Review of minibinder variants against a Phyllobacterium DUF982 protein

A loop tyrosine, two residues along from a phenylalanine, is the landmark of this site on the DUF982 domain-containing protein from Phyllobacterium. Another loop presents a phenylalanine and an isoleucine, and charged side chains border both patches.

Target sequence: MTRVRNTINRDLIRYANDSLFLITQEKQALLREASAAIRCYQTLAAISGHSANDDDADLAVRLSRFGDDIDFRYADETKAIMLEAADASDFCG

The binder has 91 residues and faces the site with its second and third helices.

Starting design: SPAIKGLAKIVDDFEDNIVPHLESMSLDELVEAASQLESIHIILASLFREARKQGAPDKLADIKSKQRMLEVKVISVLRKRAAEEAAKANN

This is the structural model for those sequences.
Amino acid sequence: MTRVRNTINRDLIRYANDSLFLITQEKQALLREASAAIRCYQTLAAISGHSANDDDADLAVRLSRFGDDIDFRYADETKAIMLEAADASDFCG
Amino acid sequence: SPAIKGLAKIVDDFEDNIVPHLESMSLDELVEAASQLESIHIILASLFREARKQGAPDKLADIKSKQRMLEVKVISVLRKRAAEEAAKANN
Repeated sequence: MTRVRNTINRDLIRYANDSLFLITQEKQALLREASAAIRCYQTLAAISGHSANDDDADLAVRLSRFGDDIDFRYADETKAIMLEAADASDFCG
Repeated sequence: SPAIKGLAKIVDDFEDNIVPHLESMSLDELVEAASQLESIHIILASLFREARKQGAPDKLADIKSKQRMLEVKVISVLRKRAAEEAAKANN
């Protein structure tokens, strides 16, 4: 399932705050979409001549890998990385 | 393994005792059922982490597959019920 950008940030926060219930497949999709959104921001920043944050590039990789390993992750770890992703995806676009 | 057998029984008991009643459960009961499935996930994640160190047997994968299927059933009803309650609140 593909989300628009403002929906991604909203759903990351709602899941982390126990205000949204997701099945495992949807958690994985949300993590992948957040990773893609951060990578898209990195590309737009580079085109505009702005330096992208290296921590955000590392986060995009971590989100993708976390989603692949979701069955090994505790719920509090999942909430924490989704809040990191919400902070990183809360850019002005 | 007694831990794996115990977990399989907990998952089977959840399926036998909760799933037939999902459509009649209150929103609070559905949230509790979802919380119980999250507790099962935590136990599975712990066992997967230990099994990764030891080269785990495939039996954990079968239990996790069933836990994921139960998630789908519970969360779909929970979302439907939450939407119904939201619609009533707007009247």

All complexes here are computer models, and all outcomes are predictions drawn from them, not measurements. Each round edits the incumbent, the best binder so far.

Round 1 applies Glu38Asp/Arg52Leu/Arg68Gln to the starting design. The original residues form salt bridges with target Lys27, Asp69 and Asp71, respectively. The variant's predicted affinity falls sharply, and no reliable bound arrangement emerges. Shortening one charged side chain and neutralizing the others probably gives up too much charge pairing at once.

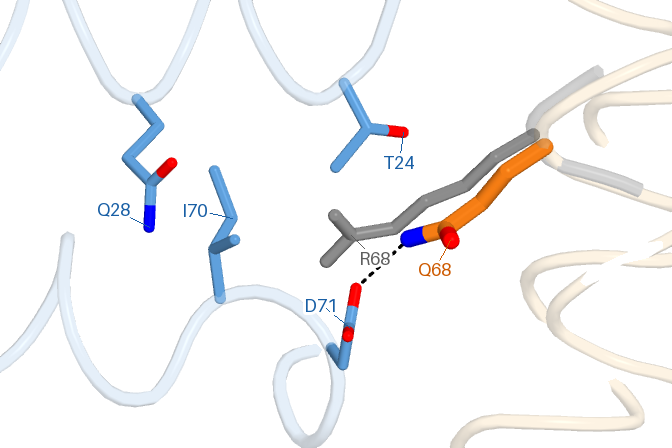
Arg68Gln, with the old side chain in gray, the new one in orange, and target Thr24, Gln28, Ile70 and Asp71 in blue. Each close-up shows one of several predicted models, with close polar atoms joined by dashes; the text goes by what most predictions agree on, which may be fewer bonds.

Round 2 is Ser46Phe/Val72Met. Binder Ser46 rests against target Tyr74, and binder Val72 against target Ile23. This variant is expected to bind far worse, and its placement is uncertain. Both replacements are larger, so crowding is a plausible cause.

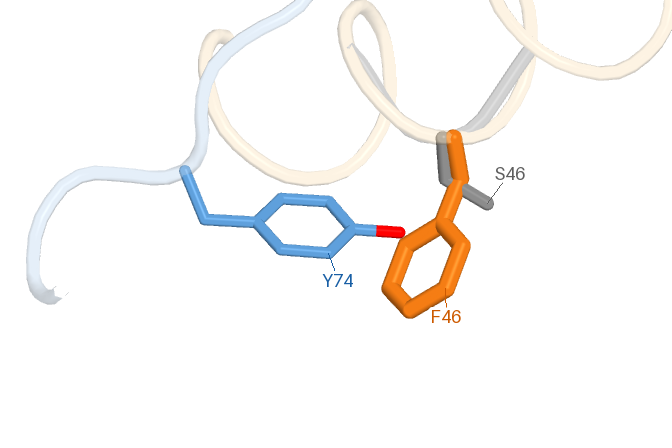
Ser46Phe beside target Tyr74, overlaid on the earlier design's pose.

Round 3 makes Glu71Tyr/Val72Ile/Leu78Pro in helix 3. Binder Glu71 hydrogen-bonds to target Thr24 and joins Val72 against target Ile23, while Leu78 meets target Phe21. In the model, the set underperforms the incumbent by a wide margin, leaving no trustworthy contacts. Proline may disrupt the helix, though its effect is not isolated.

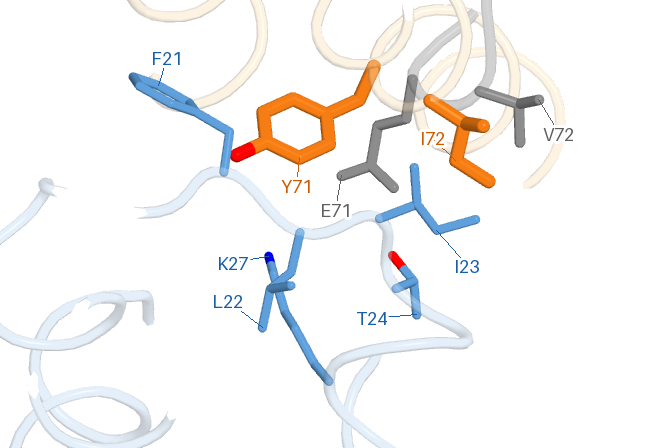
Glu71Tyr/Val72Ile on the earlier design's pose, near target Phe21, Ile23, Thr24 and Lys27.

Round 4 makes Val31Leu/Ile42Leu/Phe48Asp along helix 2. Val31 touches target Phe21, Ile42 touches target Tyr74, and Phe48 lies over target Asp71 and Phe72. After these edits, the binder is predicted to hold on much more loosely, without a well-defined position. The likeliest burden is Asp48, which would put a negative charge beside a target acid.

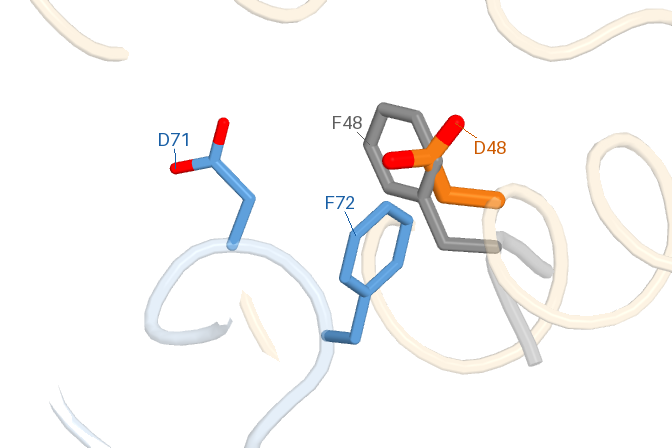
Phe48Asp with target Asp71 and Phe72.

Round 5 is Arg49Tyr/Arg68Thr. Binder Arg49 hydrogen-bonds to the target's Phe72 backbone, lies against its Tyr74 and pairs with its Glu77, though close to its like-charged Arg73. Binder Arg68 contacts target Thr24 and Asp71. Computed affinity drops steeply, and the complex is too uncertain to interpret. Neither replacement can form a salt bridge, which may explain the loss.

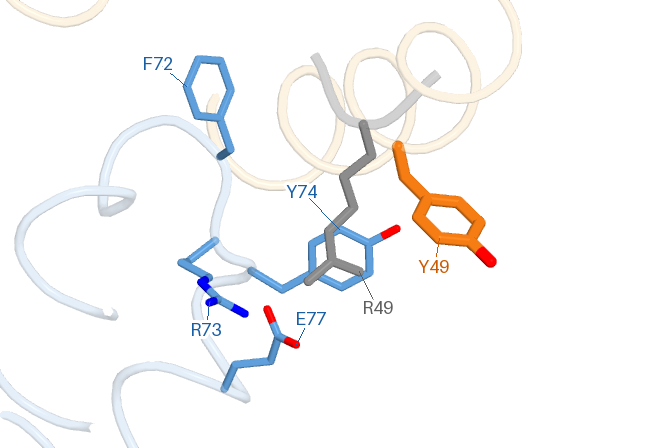
Arg49Tyr with target Phe72, Arg73, Tyr74 and Glu77.

Round 6, Glu38Phe/Arg49Lys, changes that same Arg49 along with the glutamate that meets target Lys27 and Ala75. The prediction is much poorer binding, with no dependable pose. Phenylalanine brings bulk to a charged spot, and lysine may not reproduce arginine's hydrogen bonding; either could be responsible.

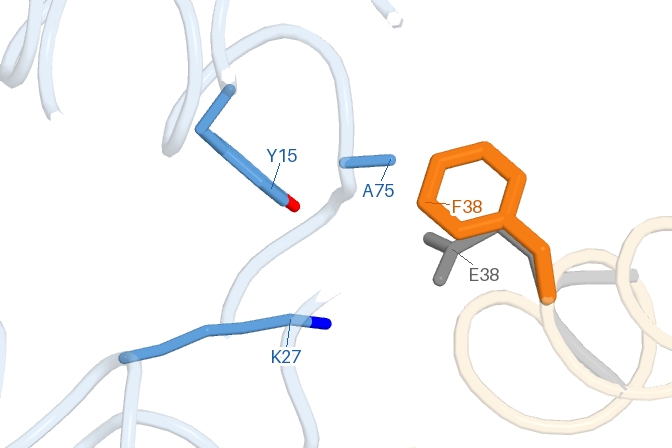
Glu38Phe on the earlier design's pose, with target Tyr15, Lys27 and Ala75.

Round 7 is Arg49Met/Arg52Gln/Glu71Arg. The arginines both contact target Phe72 and pair with target Glu77 and Asp69, while the glutamate bonds to target Thr24. This set ranks far below the incumbent in predicted binding and cannot be placed with confidence. Lost salt bridges may contribute, as may a new positive charge near target Lys27.

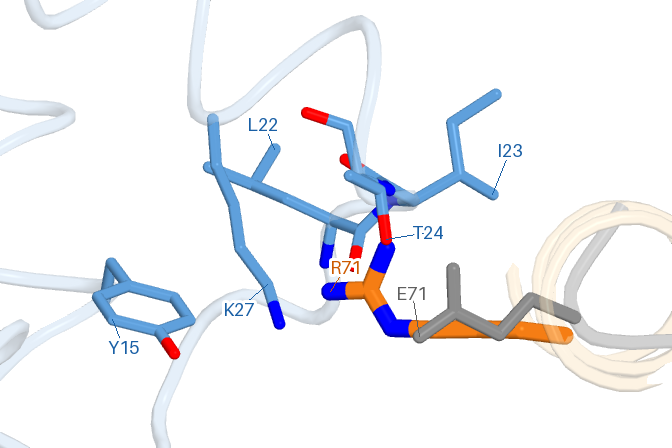
Glu71Arg on the earlier design's pose, near target Ile23, Thr24 and Lys27.

Round 8 is Ala45Ser/Arg68Gln. Binder Ala45 nestles against target Phe72 and Tyr74, and Arg68 pairs with target Asp71. The modelled hold is looser than the incumbent's, though the drop is less severe than in earlier rounds. The new contacts are unresolved, but a hydroxyl between aromatic rings and a missing positive charge are both plausible costs.

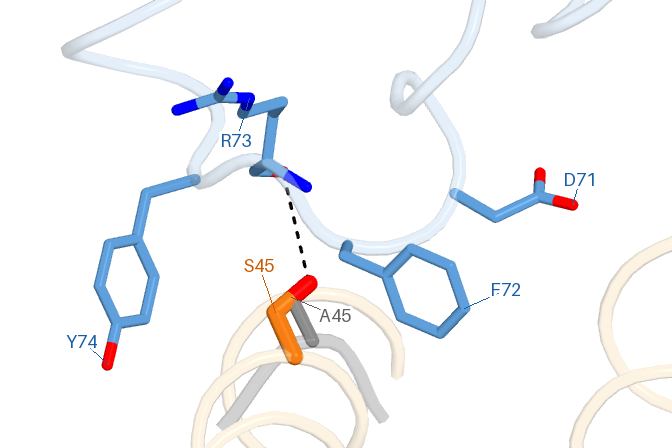
Ala45Ser with target Asp71, Phe72, Arg73 and Tyr74.

Round 9 applies Ile42Asp/Pro57Leu, again to the starting design. Ile42 leans on target Tyr74, while Pro57, in helix 3, has no steady target contact. Predicted affinity rises greatly, and the variant becomes the incumbent. Asp42 stays against target Tyr74 and adds a hydrogen bond to the target's Ala75 backbone, although binder Glu38 loses its bridge to target Lys27. Leu57 only grazes target Phe72. The carboxylate probably satisfies an exposed backbone amide, and removing proline may steady the helix. Both edits carry forward, with their shares of the gain unknown.

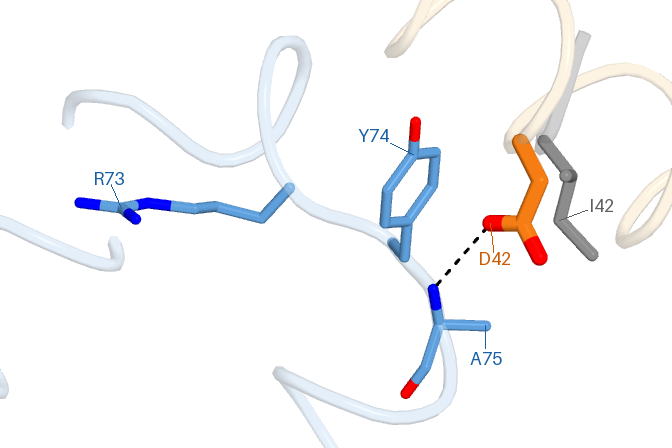
Ile42Asp with target Arg73, Tyr74 and Ala75.

Round 10 is Ser46Thr/Phe48Met/Arg68Lys. In the incumbent, Ser46 touches target Tyr74, Phe48 touches target Phe72, and Arg68 meets target Thr24 and Asp71. This variant is expected to bind far better and takes over with all three edits. Thr46 hydrogen-bonds to target Tyr74, while Met48 and Lys68 keep their predecessors' partners, salt bridge included. Binder His41 gains contact with target Asp71, and Arg49 is no longer close to target Arg73. The new bond and eased repulsion could both help, but no single edit can claim the result.

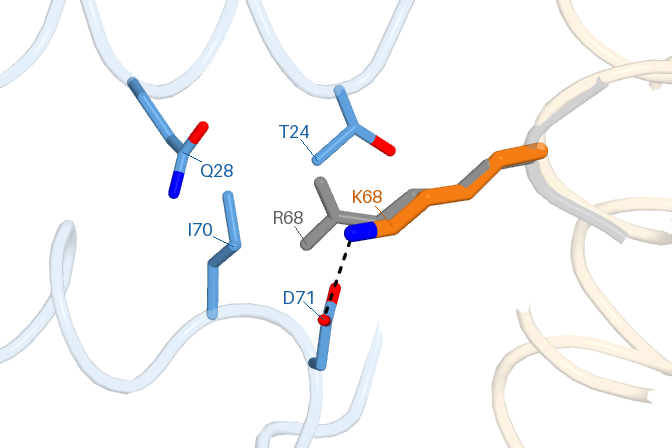
Arg68Lys with target Thr24, Gln28, Ile70 and Asp71.

Round 11 is Arg52Lys/Glu71Ile. Arg52 pairs with target Asp69 and lies on target Phe72. Binder Glu71 contacts target Ile23 and Thr24 and now also pairs with target Lys27. The set roughly matches the incumbent in the predictions and is not adopted. Lys52 keeps only target Phe72, and Ile71 only target Ile23. The lost polar bonds may be worth little in water, or better nonpolar packing may offset them.

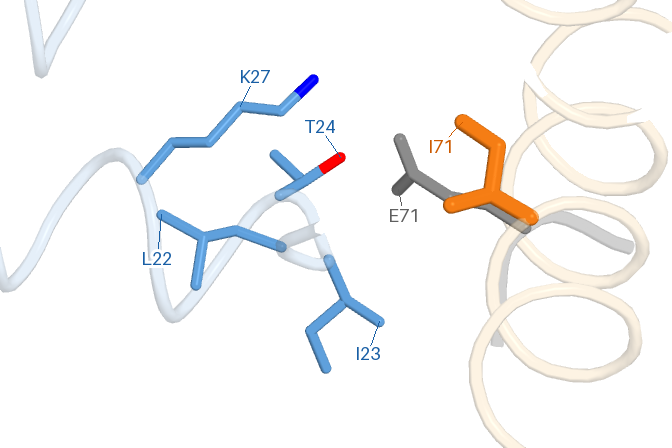
Glu71Ile with target Leu22, Ile23, Thr24 and Lys27.

Round 12 is Lys9Ser/Arg52Lys/Gln67Phe. Of the old residues, only Arg52 steadily touches the target, at Asp69 and Phe72. The edited binder is predicted to hold on about as tightly, so the incumbent stays. Ser9 and Phe67 find no steady partner, Lys52 again keeps its packing without the salt bridge, and binder His41 loses touch with target Asp71. The bridge to target Asp69 appears dispensable.

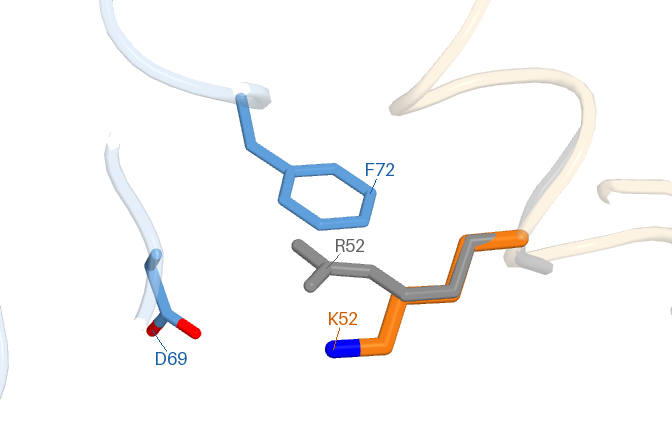
Arg52Lys with target Asp69 and Phe72.

Round 13 is Ala45Met/Arg49Leu/Arg79Glu. Ala45 and Arg49 both sit against target Phe72 and Tyr74, while binder Arg79 bonds to the target's Phe21 backbone and pairs with its Glu26. Modelled affinity decreases greatly, and no convincing complex forms. Methionine may overfill alanine's space, leucine's side chain cannot hydrogen-bond, and glutamate would likely repel target Glu26.

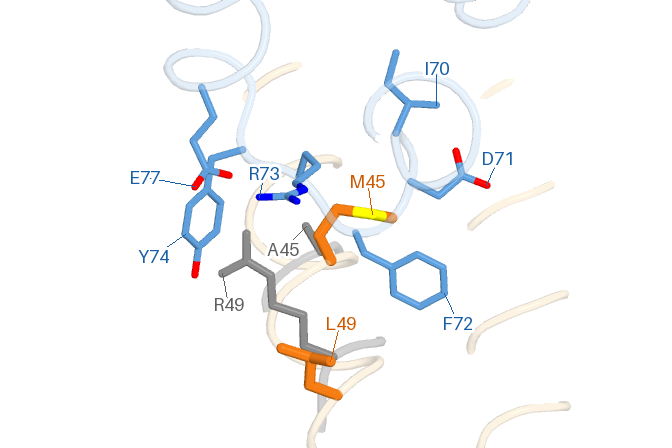
Ala45Met/Arg49Leu on the earlier design's pose, near target Phe72, Arg73, Tyr74 and Glu77.

Round 14 is Asp42Ile/Lys64His. Asp42 contacts target Tyr74 and the Ala75 backbone, and Lys64 forms a salt bridge with target Asp71. The variant is computed to bind far worse. Ile42 retains the packing but not the backbone bond, and His64 replaces the salt bridge with a hydrogen bond. A new bond from binder Lys68 to target Thr24 apparently fails to compensate. Together with round 9, this suggests that aspartate suits position 42, although neither round tests it alone.

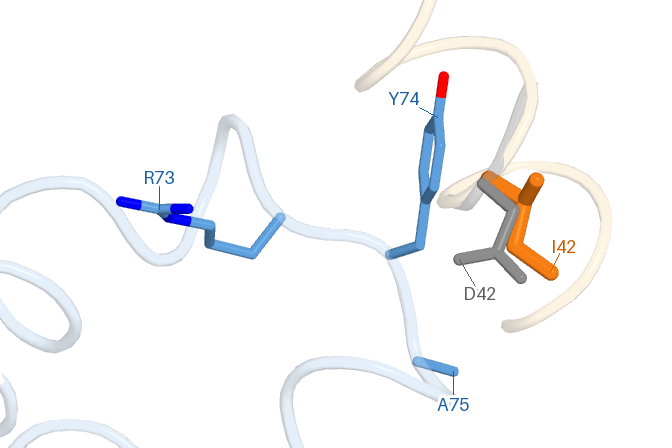
Asp42Ile with target Arg73, Tyr74 and Ala75.

Round 15 is Val31Tyr/Leu57Phe/Arg79His. Val31 touches target Phe21, Leu57 now rests on target Phe72, and Arg79 engages target Phe21 and Glu26. The set falls far short of the incumbent in predicted binding. The binder shifts, none of the new residues keeps a steady contact, and Glu38 leaves target Ala75. The rings at 31 and 57 may be too bulky, and histidine probably lacks arginine's reach and charge.

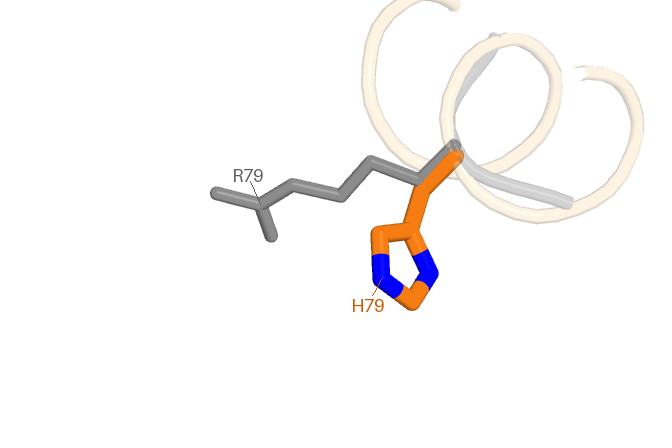
Arg79His, with the earlier binder overlaid on the variant's pose.

Round 16 is Glu38Ala/Glu71Ala. Binder Glu38 touches target Ala75 and pairs with target Lys79, despite lying near target Asp18. Binder Glu71 meets target Ile23, Thor24 and Lys27. After the edits, the predicted grip is much looser. The binder moves, with Ala38 just brushing target Leu20 and Ala71 just brushing target Ile23. Since isoleucine is tolerated at 71 in round 11, lost bulk there or the loss of Glu38 is a likelier cause than Glu71's missing polar bonds alone.

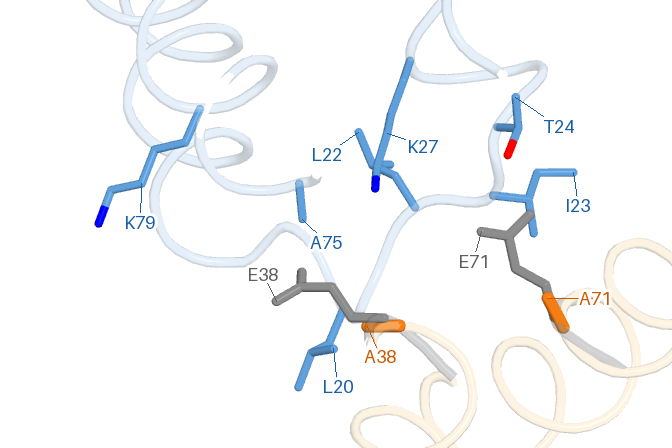
Glu38Ala/Glu71Ala near target Leu20, Ile23, Thr24, Lys27, Ala75 and Lys79.

The best design overall is the round 10 variant, which carries Ile42Asp/Ser46Thr/Phe48Met/Pro57Leu/Arg68Lys. It is predicted to bind far better than the start, with a confidently modelled interface.

Final design: SPAIKGLAKIVDDFEDNIVPHLESMSLDELVEAASQLESIHDILATLMREARKQGALDKLADIKSKQKMLEVKVISVLRKRAAEEAAKANN

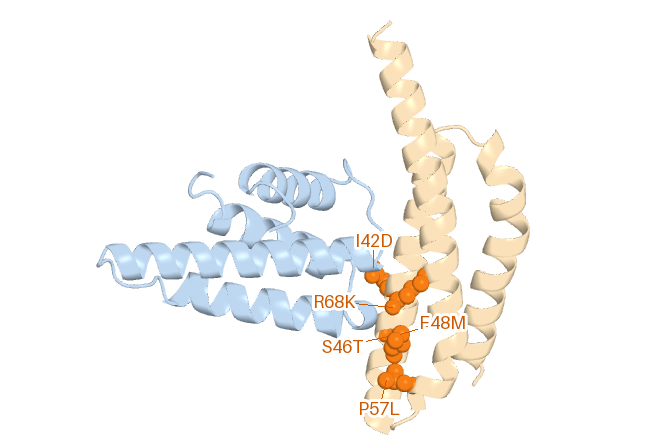
The whole final complex, with the target in pale blue, the binder in pale orange, and side chains that differ from the start as orange spheres.

Around target Phe72 and Tyr74, the predictions favor close packing edged with hydrogen bonds. The binder supplies a small Ala45, nonpolar Met48 and Leu57, and arginine or lysine at 52. Its Thr46 bonds to the tyrosine, while His41, Asp42 and Arg49 bond to the neighboring target backbone. At target Phe21 and Ile23, the favored surface is aliphatic, built from binder Val31, Ala34, Val72, Ile75 and Leu78, with glutamate or isoleucine at 71.

At the borders, the predictions favor complementary charge: binder lysines 64 and 68 toward target Asp71, Arg79 toward target Glu26, and Glu38 toward target Lys79. Because the edits come in groups, the warnings for individual positions are inferences. The models disfavor variants that remove those charges, put large rings at binder positions 31, 38, 46 or 57, enlarge Ala45, replace Arg49, place an acid at 48 or 79, or introduce proline into helix 3.